Client: The target is a bacterial ATPase AAA-type core domain-containing protein, with this sequence: MSSGEAKRTLIARALVHEPRTLLLDEPSNALDIGAQMQLRDTMRKLARSGIGILLVTHHVSEIIPEIERVVLLHEGRILADGRKSSILTAEHLSNLFGVTVRLGQNDGYFHLS

The starting minibinder is: VHLPFIVGILAPPMTDEELAERLENALRNPRLEIVTAGGDERRIERARRILRRLVDHLERRIRRRRR

The two are predicted to dock like this:
Amino acid sequence: MSSGEAKRTLIARALVHEPRTLLLDEPSNALDIGAQMQLRDTMRKLARSGIGILLVTHHVSEIIPEIERVVLLHEGRILADGRKSSILTAEHLSNLFGVTVRLGQNDGYFHLS
Amino acid sequence: VHLPFIVGILAPPMTDEELAERLENALRNPRLEIVTAGGDERRIERARRILRRLVDHLERRIRRRRR
């Protein structure tokens, strides 16, 4: 069973209990690009079905377009909390990561440079 | 190790109260619905700490608005 297939099986098992909220803790870690894209498609389908998703990541590129609220967390502290468009800024992310970064956007996804 | 994290919350617009209640219910569930790369107990415990931090944060925001 591939890592992507194992991840989808874990999600399917969690869904049997009909959860209101599904926490995904760095879910794309250790997946190849094809499996990452399949996981993103699955997250988007779950979002449209009305399941609350809490996505924890350190890669801004993993944030799907359907995510509307973003919280920045560092050293156990909440640095910012608000609408995705207000929180995902070069200034906030530079503060979060401790280095100057630039933020770009394409097709509803973000990238750092 | 204190890595920076981005926590994305996918929900229809919710009040802080509605979100806090949802997260509190998740924390009380003995089988918190967590999907991780490894699925191990250490990652589950980290996830519970993140949820607790979010709940505390939301409760503080609610209190500030209700003075």
């Amino acid at each position: 069973m591939s890592s992507g297939e194992a991840k989808r099986t874990l999600i399917a098992r969690a869904l049997v209990h009909e959860p209101r909220t599904l926490l995904l803790d760095e879910p794309s870690n250790a997946l190849d690009i094809g499996a990452q894209m399949q996981l993103r498609d699955t997250m988007r389908k779950l979002a449209r079905s009305g399941i609350g998703i809490l996505l924890v990541t350190h890669h801004v590129s993993e944030i799907i377009p359907e995510i509307e609220r973003v919280v920045l967390l560092h050293e156990g502290r909440i640095l910012a909390d608000g609408r995705k468009s207000s929180i995902l800024t070069a200034e906030h992310l530079s503060n979060l990561f401790g280095v100057t970064v630039r933020l770009g956007q394409n097709d509803g996804y973000f990238h750092l440079s | 190790v204190h890595l920076p994290f981005i926590v994305g919350i996918l929900a229809p617009p919710m009040t802080d109260e509605e979100l806090a209640e949802r997260l509190e219910n998740a924390l009380r569930n003995p089988r918190l619905e967590i999907v991780t790369a490894g699925g191990d107990e250490r990652r589950i415990e980290r996830a519970r700490r993140i949820l607790r931090r979010l709940v505390d944060h939301l409760e503080r925001r609610i209190r500030r608005r209700r003075r």

Consultant: All the structures and binding outcomes here are computed predictions, not laboratory measurements.

Client: Is the mutant with F5V, V35I and A37G an improvement or a regression over the starting design?

Consultant: Neither; it is predicted to perform on par. The binder's Val5 gives up the phenyl ring's contacts with the target's Val56 and Leu73, but keeps its backbone hydrogen bond to Leu73, so the ring seems dispensable. Ile35 trades the target's Lys7 for Leu22, and position 37 only grazes the target either way. The starting design remains the current lead.

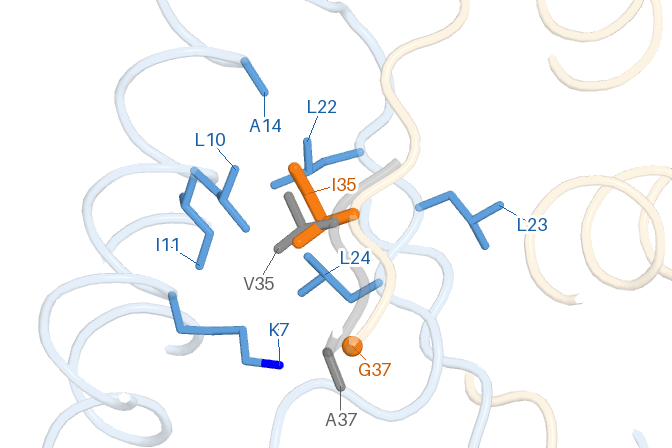
V35I and A37G near the target's Lys7, Leu10, Ile11 and Leu22, with old side chains gray, new ones orange and target residues blue. Here and below, any dashes link polar atoms that lie close in one sampled model; the text goes by what most predictions agree on, which may be fewer bonds.

Client: How does R31T with H57V and R61Q fare against the current lead?

Consultant: It fares far worse in the prediction. The binder's Thr31 loses arginine's hydrogen bond to the target's His17. Val57 still touches the target's Ile78 but cannot hydrogen-bond to Asp81, and Gln61 replaces a salt bridge to Asp81 with neutral hydrogen bonds to it and Arg69. A weaker hold on that acid may matter, though the changes cannot be separated.

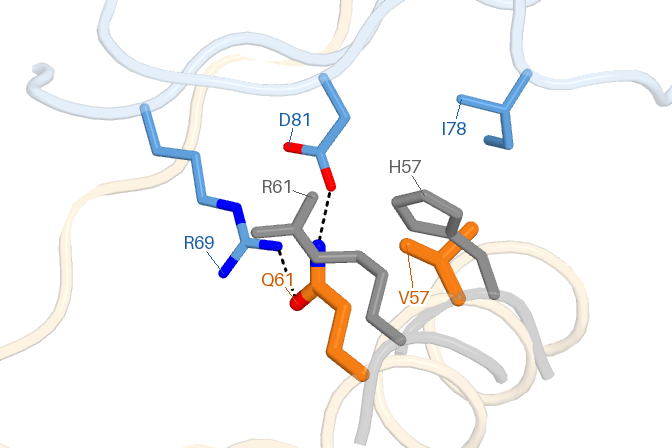
H57V and R61Q beside the target's Arg69, Ile78 and Asp81.

Client: Would I6E and R22Q leave binding unaffected?

Consultant: No, predicted binding drops. The binder's Ile6 rests against the target's Val60, Ile63 and Leu72, a greasy patch ill-suited to a charge. Glu6 leaves it, and its backbone bonds to the target's Leu73 instead of Thr57, suggesting that the strand slips. Gln22 stays beside the target's Arg20, exchanging a hydrogen bond to that residue's backbone for one to Thr21.

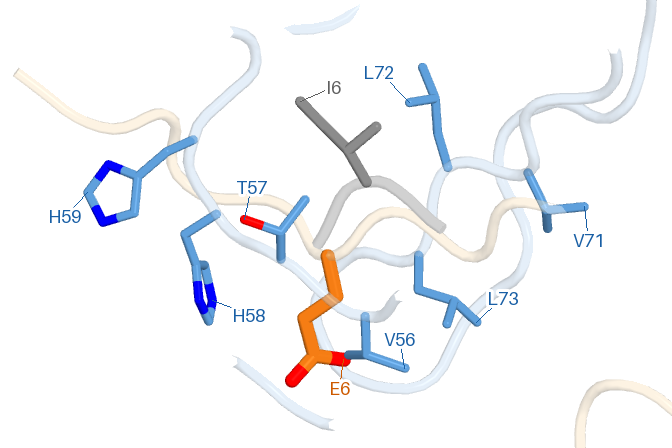
I6E with the target's Thr57, His58, Leu72 and Leu73.

Client: What would you expect from D16S, R46K and L58Y?

Consultant: Probably weaker binding, by the prediction. The binder's Ser16 reduces a salt bridge with the target's Arg69 to a hydrogen bond, and Lys46 pairs with the target's Asp25 but no longer Glu26. Tyr58 adds hydrogen bonds to the target's Arg69 and Asp81, which apparently do not make up for the lost charge pairs.

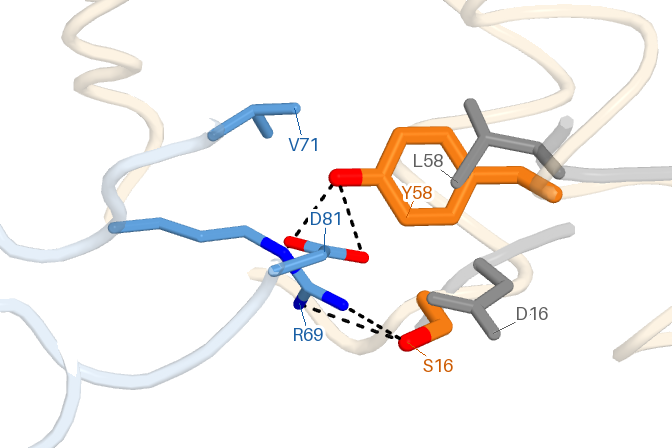
L58Y and D16S around the target's Arg69, Val71 and Asp81.

Client: Is G8I with R53A a step forward or back?

Consultant: Neither; the modelled binding is about level. The binder's Ile8 keeps glycine's backbone bond to the target's Leu55 and adds side-chain contact with Leu55, Ile63 and Ile67. However, Ala53 largely lets go of the target's Gly76, and the binder's Ile6 loses Val60 and Ile63. Gains and losses may cancel.

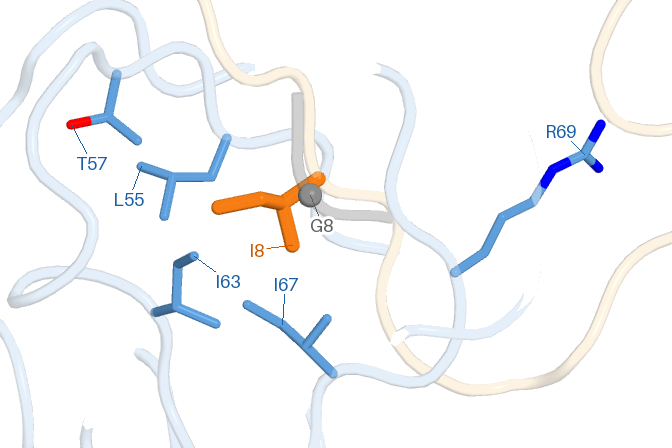
G8I among the target's Leu55, Ile63 and Ile67.

Client: How do F5V, G8A and L32E fare together?

Consultant: They are predicted to fare better, and this mutant becomes the current lead. With just a methyl group, the binder's Ala8 reaches the target's Leu55, Ile63 and Ile67, as isoleucine does. Glu32 meets the target's His17, where leucine has no steady contact, and Val5 touches His58 while keeping its backbone bond to Leu73. Filling a hydrophobic gap at position 8 plausibly helps, but no change is isolated.

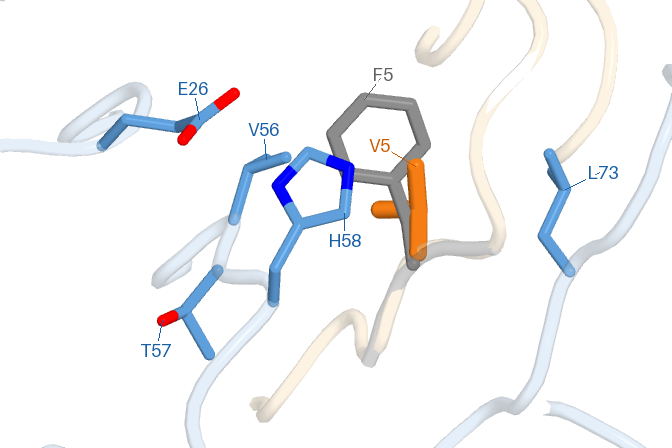
F5V near the target's Val56, His58 and Leu73.

Client: Is it true that I9L, I34V and H57E make no difference?

Consultant: No, predicted binding falls sharply. The binder's Leu9 loses isoleucine's contacts with the target's Leu54 and Arg69, along with its backbone bonds to Glu68 and Arg69; leucine's lower preference for strands may contribute. Glu57 gains a salt bridge to the target's Arg77 but, like valine there, drops the hydrogen bond to Asp81. Val34 still touches the target's Leu23.

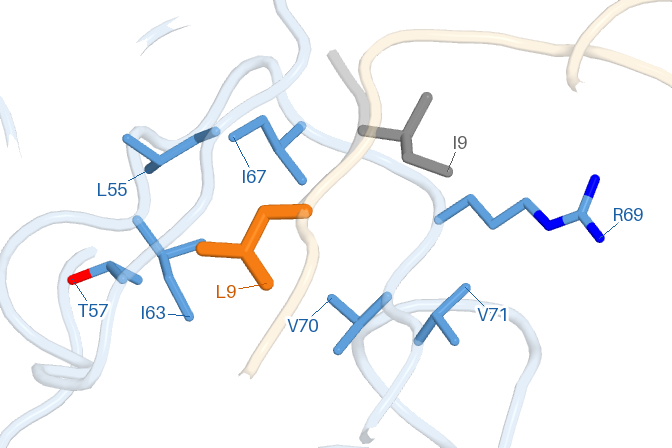
I9L with the target's Leu55, Ile67, Arg69 and Val71.

Client: What should L10Y and E33H do to binding, if anything?

Consultant: Probably nothing, according to the prediction. The binder's Tyr10 loses side-chain contact with the target's Ile53 and Ile64, but hydrogen-bonds to the backbone of Ala47. His33 loses touch with the target's Pro19. Both keep their backbone bonds, to the target's Ile53 and Leu23 respectively, which may explain the tolerance. The current lead stays.

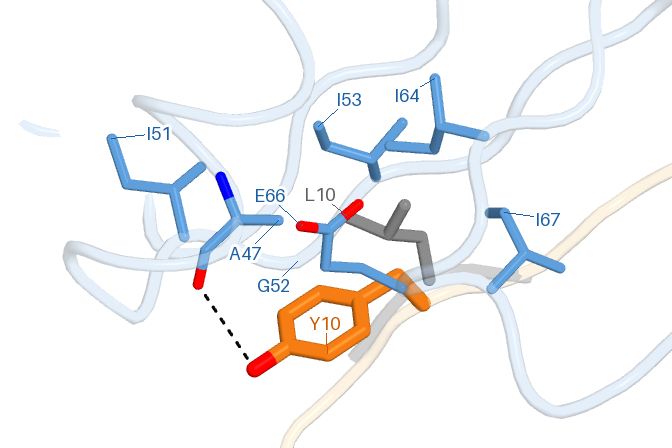
L10Y beside the target's Ala47, Ile53, Glu66 and Ile67.

Client: Is the A37N and R43N mutant an improvement or a regression?

Consultant: Neither; it is predicted to match the current lead. The binder's Asn37 swaps a backbone bond with the target's Asp25 for a hydrogen bond to Lys7. Asn43 gives up arginine's salt bridge to the target's Glu26, so that pair seems expendable, at least in this combination.

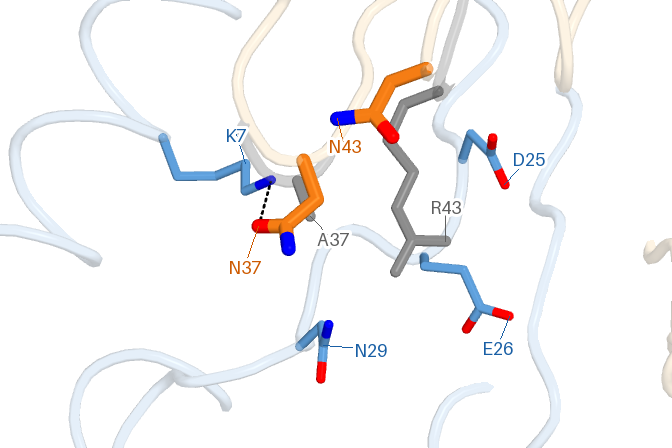
A37N and R43N near the target's Lys7, Asp25 and Glu26.

Client: How does L10W with R67Q compare?

Consultant: It fares about equally in the prediction. The binder's Trp10 leaves leucine's site around the target's Ala47 and Ile67 to lie against Ile51 and Gly52, yet keeps the backbone bond to Ile53. A large ring apparently finds room while the strand stays paired. The binder's position 67 has no lasting target contact either way.

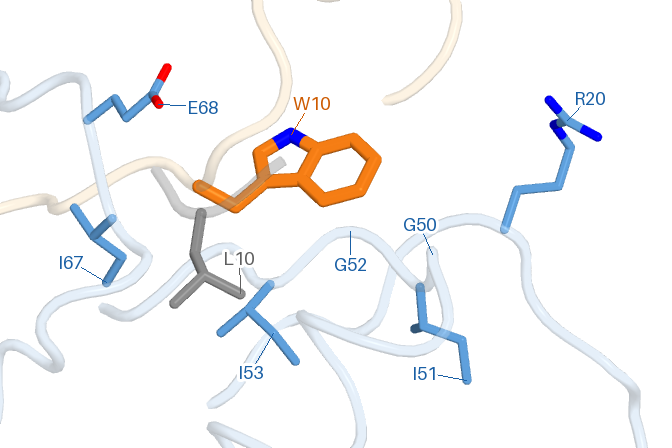
L10W next to the target's Ile51, Gly52 and Ile53.

Client: Would binding be unchanged by M14E, E21Y and T36K?

Consultant: No, it is predicted to drop. The binder's Tyr21 loses glutamate's salt bridge to the target's Arg20. Lys36 forfeits threonine's close fit against the target's Asp25 and forms no salt bridge there, despite its charge. Position 14 goes from brushing the target's Arg69 to no steady contact, so the other losses look likelier causes.

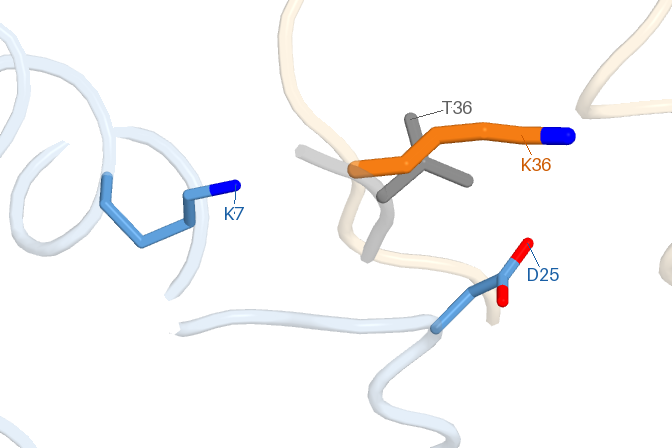
T36K near the target's Lys7 and Asp25.

Client: What do you expect of L3E, V7L and A47R?

Consultant: Probably no real change in predicted binding. The binder's Leu7 shifts from the target's Leu54 to Val56 and Val71, keeping its backbone bond to Val71. Arg47 adds a salt bridge to the target's Asp25, while Glu3 hydrogen-bonds to His58 but sits near the like-charged Glu26. That repulsion, and hydrophobic contacts lost elsewhere, may offset the gains.

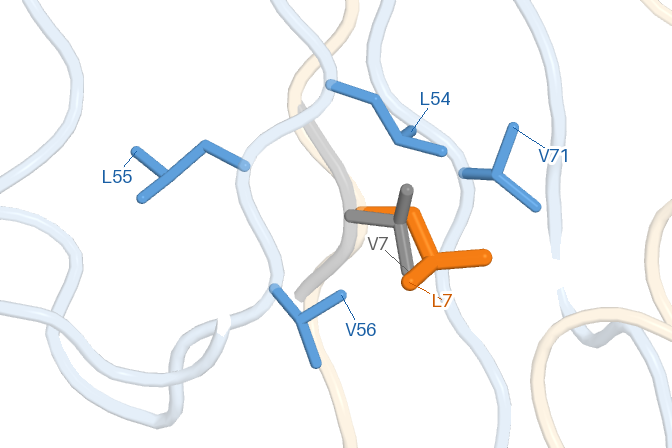
V7L among the target's Leu54, Val56 and Val71.

Client: Do L19K, T36A and A37Y amount to an improvement or a regression?

Consultant: A large predicted regression. The binder's Lys19 puts a positive charge beside the target's Arg69, where leucine makes uncharged contact. Ala36 mostly loses the target's Asp25, and Tyr37 reaches Ser3, Lys7 and Ala30 while giving up the backbone bond to Asp25. Asn37 loses that bond without apparent cost, so repulsion, ring bulk or the missing threonine seem better explanations.

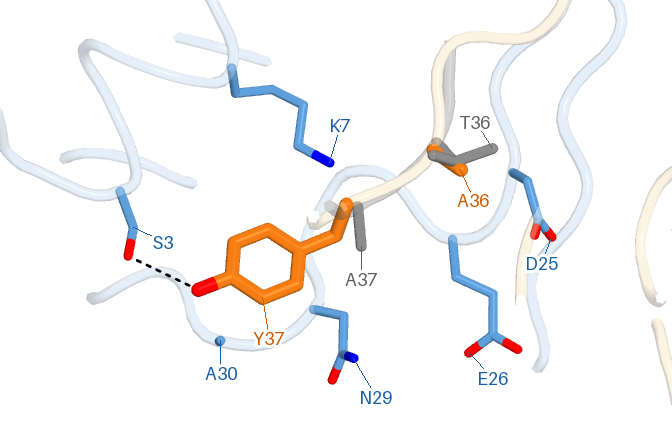
A37Y and T36A with the target's Ser3, Lys7, Asp25 and Ala30.

Client: How does L54Q with R61I fare?

Consultant: Far worse, the prediction says. The binder's Leu54 sits against the target's Val71, a hydrophobic contact that polar glutamine does not maintain. Ile61 removes a like charge near the target's Arg69 but makes little contact of its own. Losing the leucine is a plausible cause, although the earlier mutant lacking Arg61 also falls steeply.

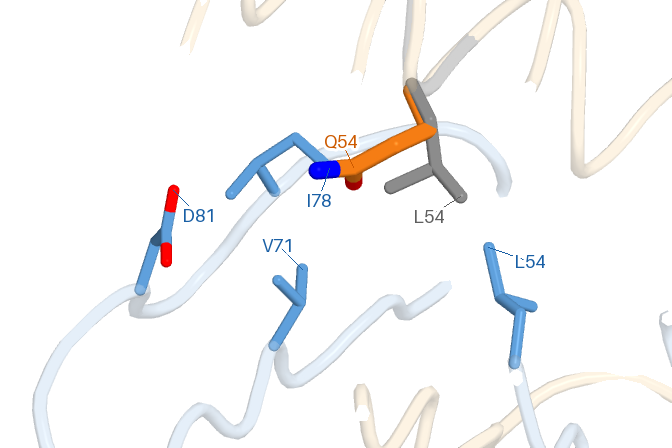
L54Q near the target's Val71, Ile78 and Asp81.

Client: Would V5I and V7W leave binding as it is?

Consultant: No, modelled binding declines. The binder's Trp7 loses valine's contact with the target's Leu54 and its backbone bond to Val71, suggesting that the ring is too bulky for a site that accepts leucine. Ile5 touches the target's Leu73 but no longer bonds to its backbone, so the strand pairing loosens there too.

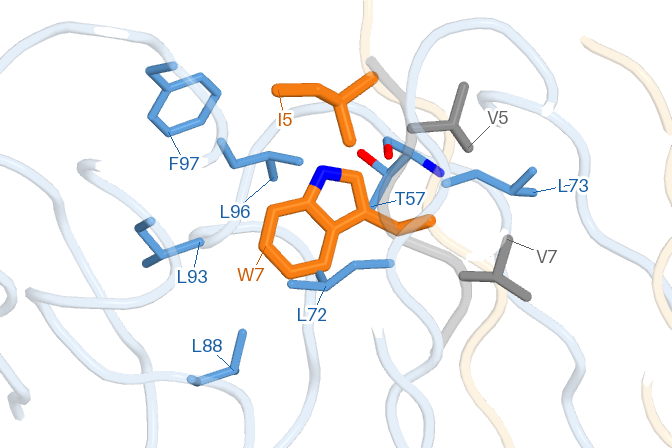
V7W and V5I with the target's Thr57, Leu72, Leu73 and Phe97.

Client: What effect would you expect from E33H with V35I?

Consultant: Probably stronger binding, as predicted, so this mutant becomes the current lead. The binder's His33 and Ile35 keep their backbone bonds to the target's Leu23, and Ile35 its bond to Asp25. His33 still touches the target's Pro19, and Ile35 touches Leu10, Ile11 and Leu24, though no longer Leu22. Elsewhere, the binder's Val5 gains the target's Val56 and Leu73, and Ile6 regains Ile63. The local contacts do not explain the gain, and each change also appears in a neutral mutant, so context seems to matter.

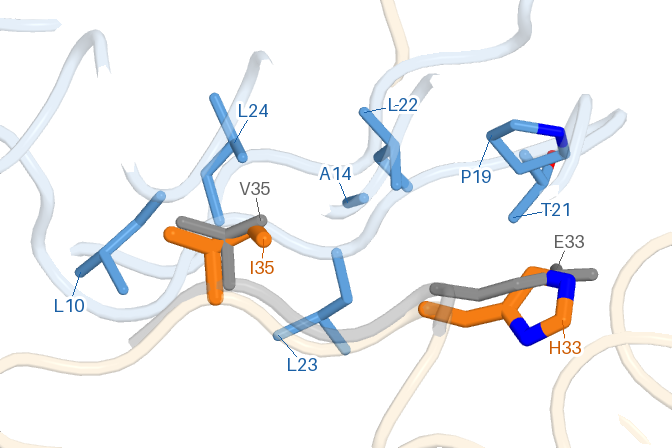
V35I and E33H beside the target's Leu10, Pro19, Leu23 and Leu24.

Client: Is V7I with L10Y an improvement or a regression?

Consultant: A predicted regression. The binder's Ile7 loses its backbone bond to the target's Val71 and moves to Thr57, while Tyr10 bonds to the backbone of Glu68 instead of Ile53. The strand appears to sit differently. Tyr10 is tolerated in an earlier mutant, which casts suspicion on Ile7 or the combination.

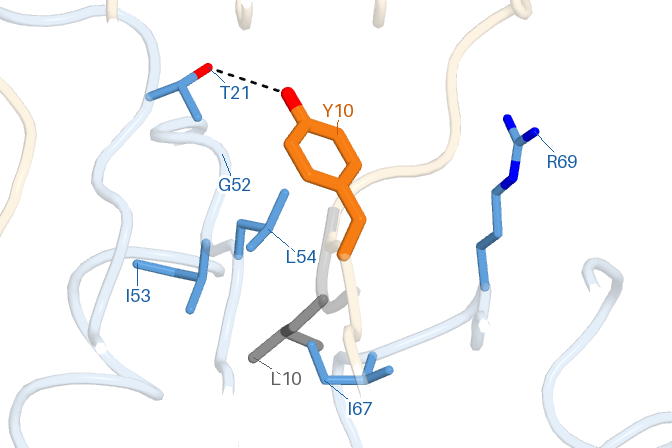
L10Y near the target's Ile53, Leu54 and Ile67, with the old binder overlaid on the new pose.

Client: How does I6L with N25D fare?

Consultant: It is predicted to fare worse. The binder's Leu6 leaves the target's Ile63 and Leu72 for Val56, and its backbone bond switches from Thr57 to Leu73, just as with glutamate. Hydrophobicity alone therefore seems insufficient; isoleucine's branching close to the backbone may keep the strand aligned. The binder's position 25 only skims the target's Arg20 either way.

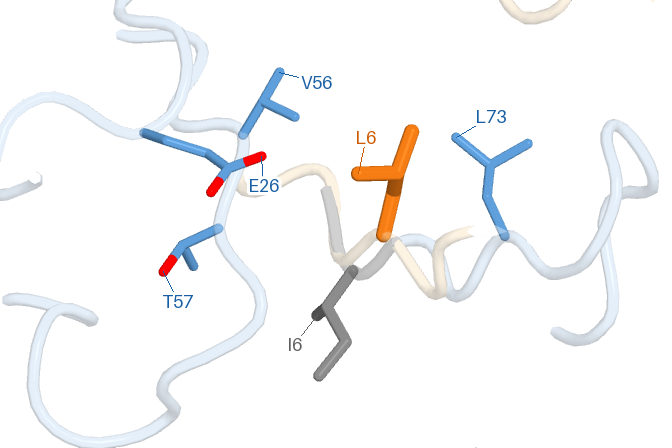
I6L near the target's Val56, Thr57 and Leu73, with the old binder overlaid on the new pose.

Client: Which design is best overall?

Consultant: The one carrying F5V, G8A, L32E, E33H and V35I, which is predicted to bind far better than the starting design, with a confidently modelled interface.

Its sequence is: VHLPVIVAILAPPMTDEELAERLENALRNPREHIITAGGDERRIERARRILRRLVDHLERRIRRRRR

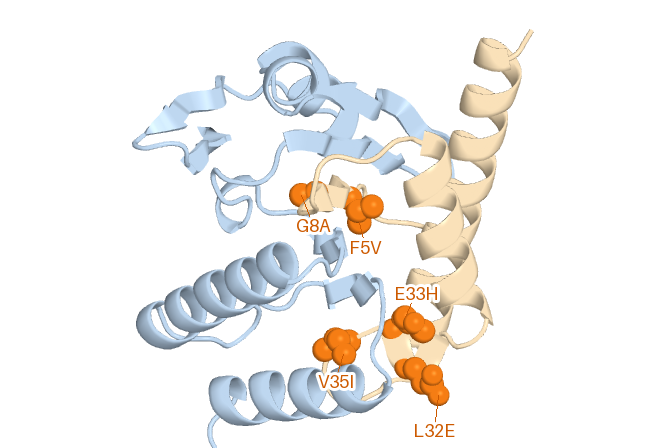
The final complex, with the target pale blue, the binder pale orange and side chains that differ from the start as orange spheres.

Client: What does this target want from a binder?

Consultant: The predictions favor a strand at binder positions 5 to 10 whose backbone pairs with the target's Ile53, Leu55 and Thr57 on one side and Arg69, Val71 and Leu73 on the other. They favor isoleucine at 6 and 9, valine at 5, valine or leucine at 7 and alanine at 8, while 10 can accept larger rings. A second stretch pairs with the target's Leu23 and Asp25, and does best with His33 and Ile35 together, followed by Thr36.

On the binder's helices, they favor hydrophobic Leu54 against the target's Val71, His57 and Arg61 near Asp81, Arg46 facing Asp25 and Glu26, and the acids Asp16 and Glu21 facing Arg69 and Arg20, respectively.

They disfavor charge at binder position 6, a polar residue at 54, lysine at 19, bulky rings at 7 or 37, and even conservative swaps that disturb the strand pairing. Since every mutant combines changes, these preferences remain inferences.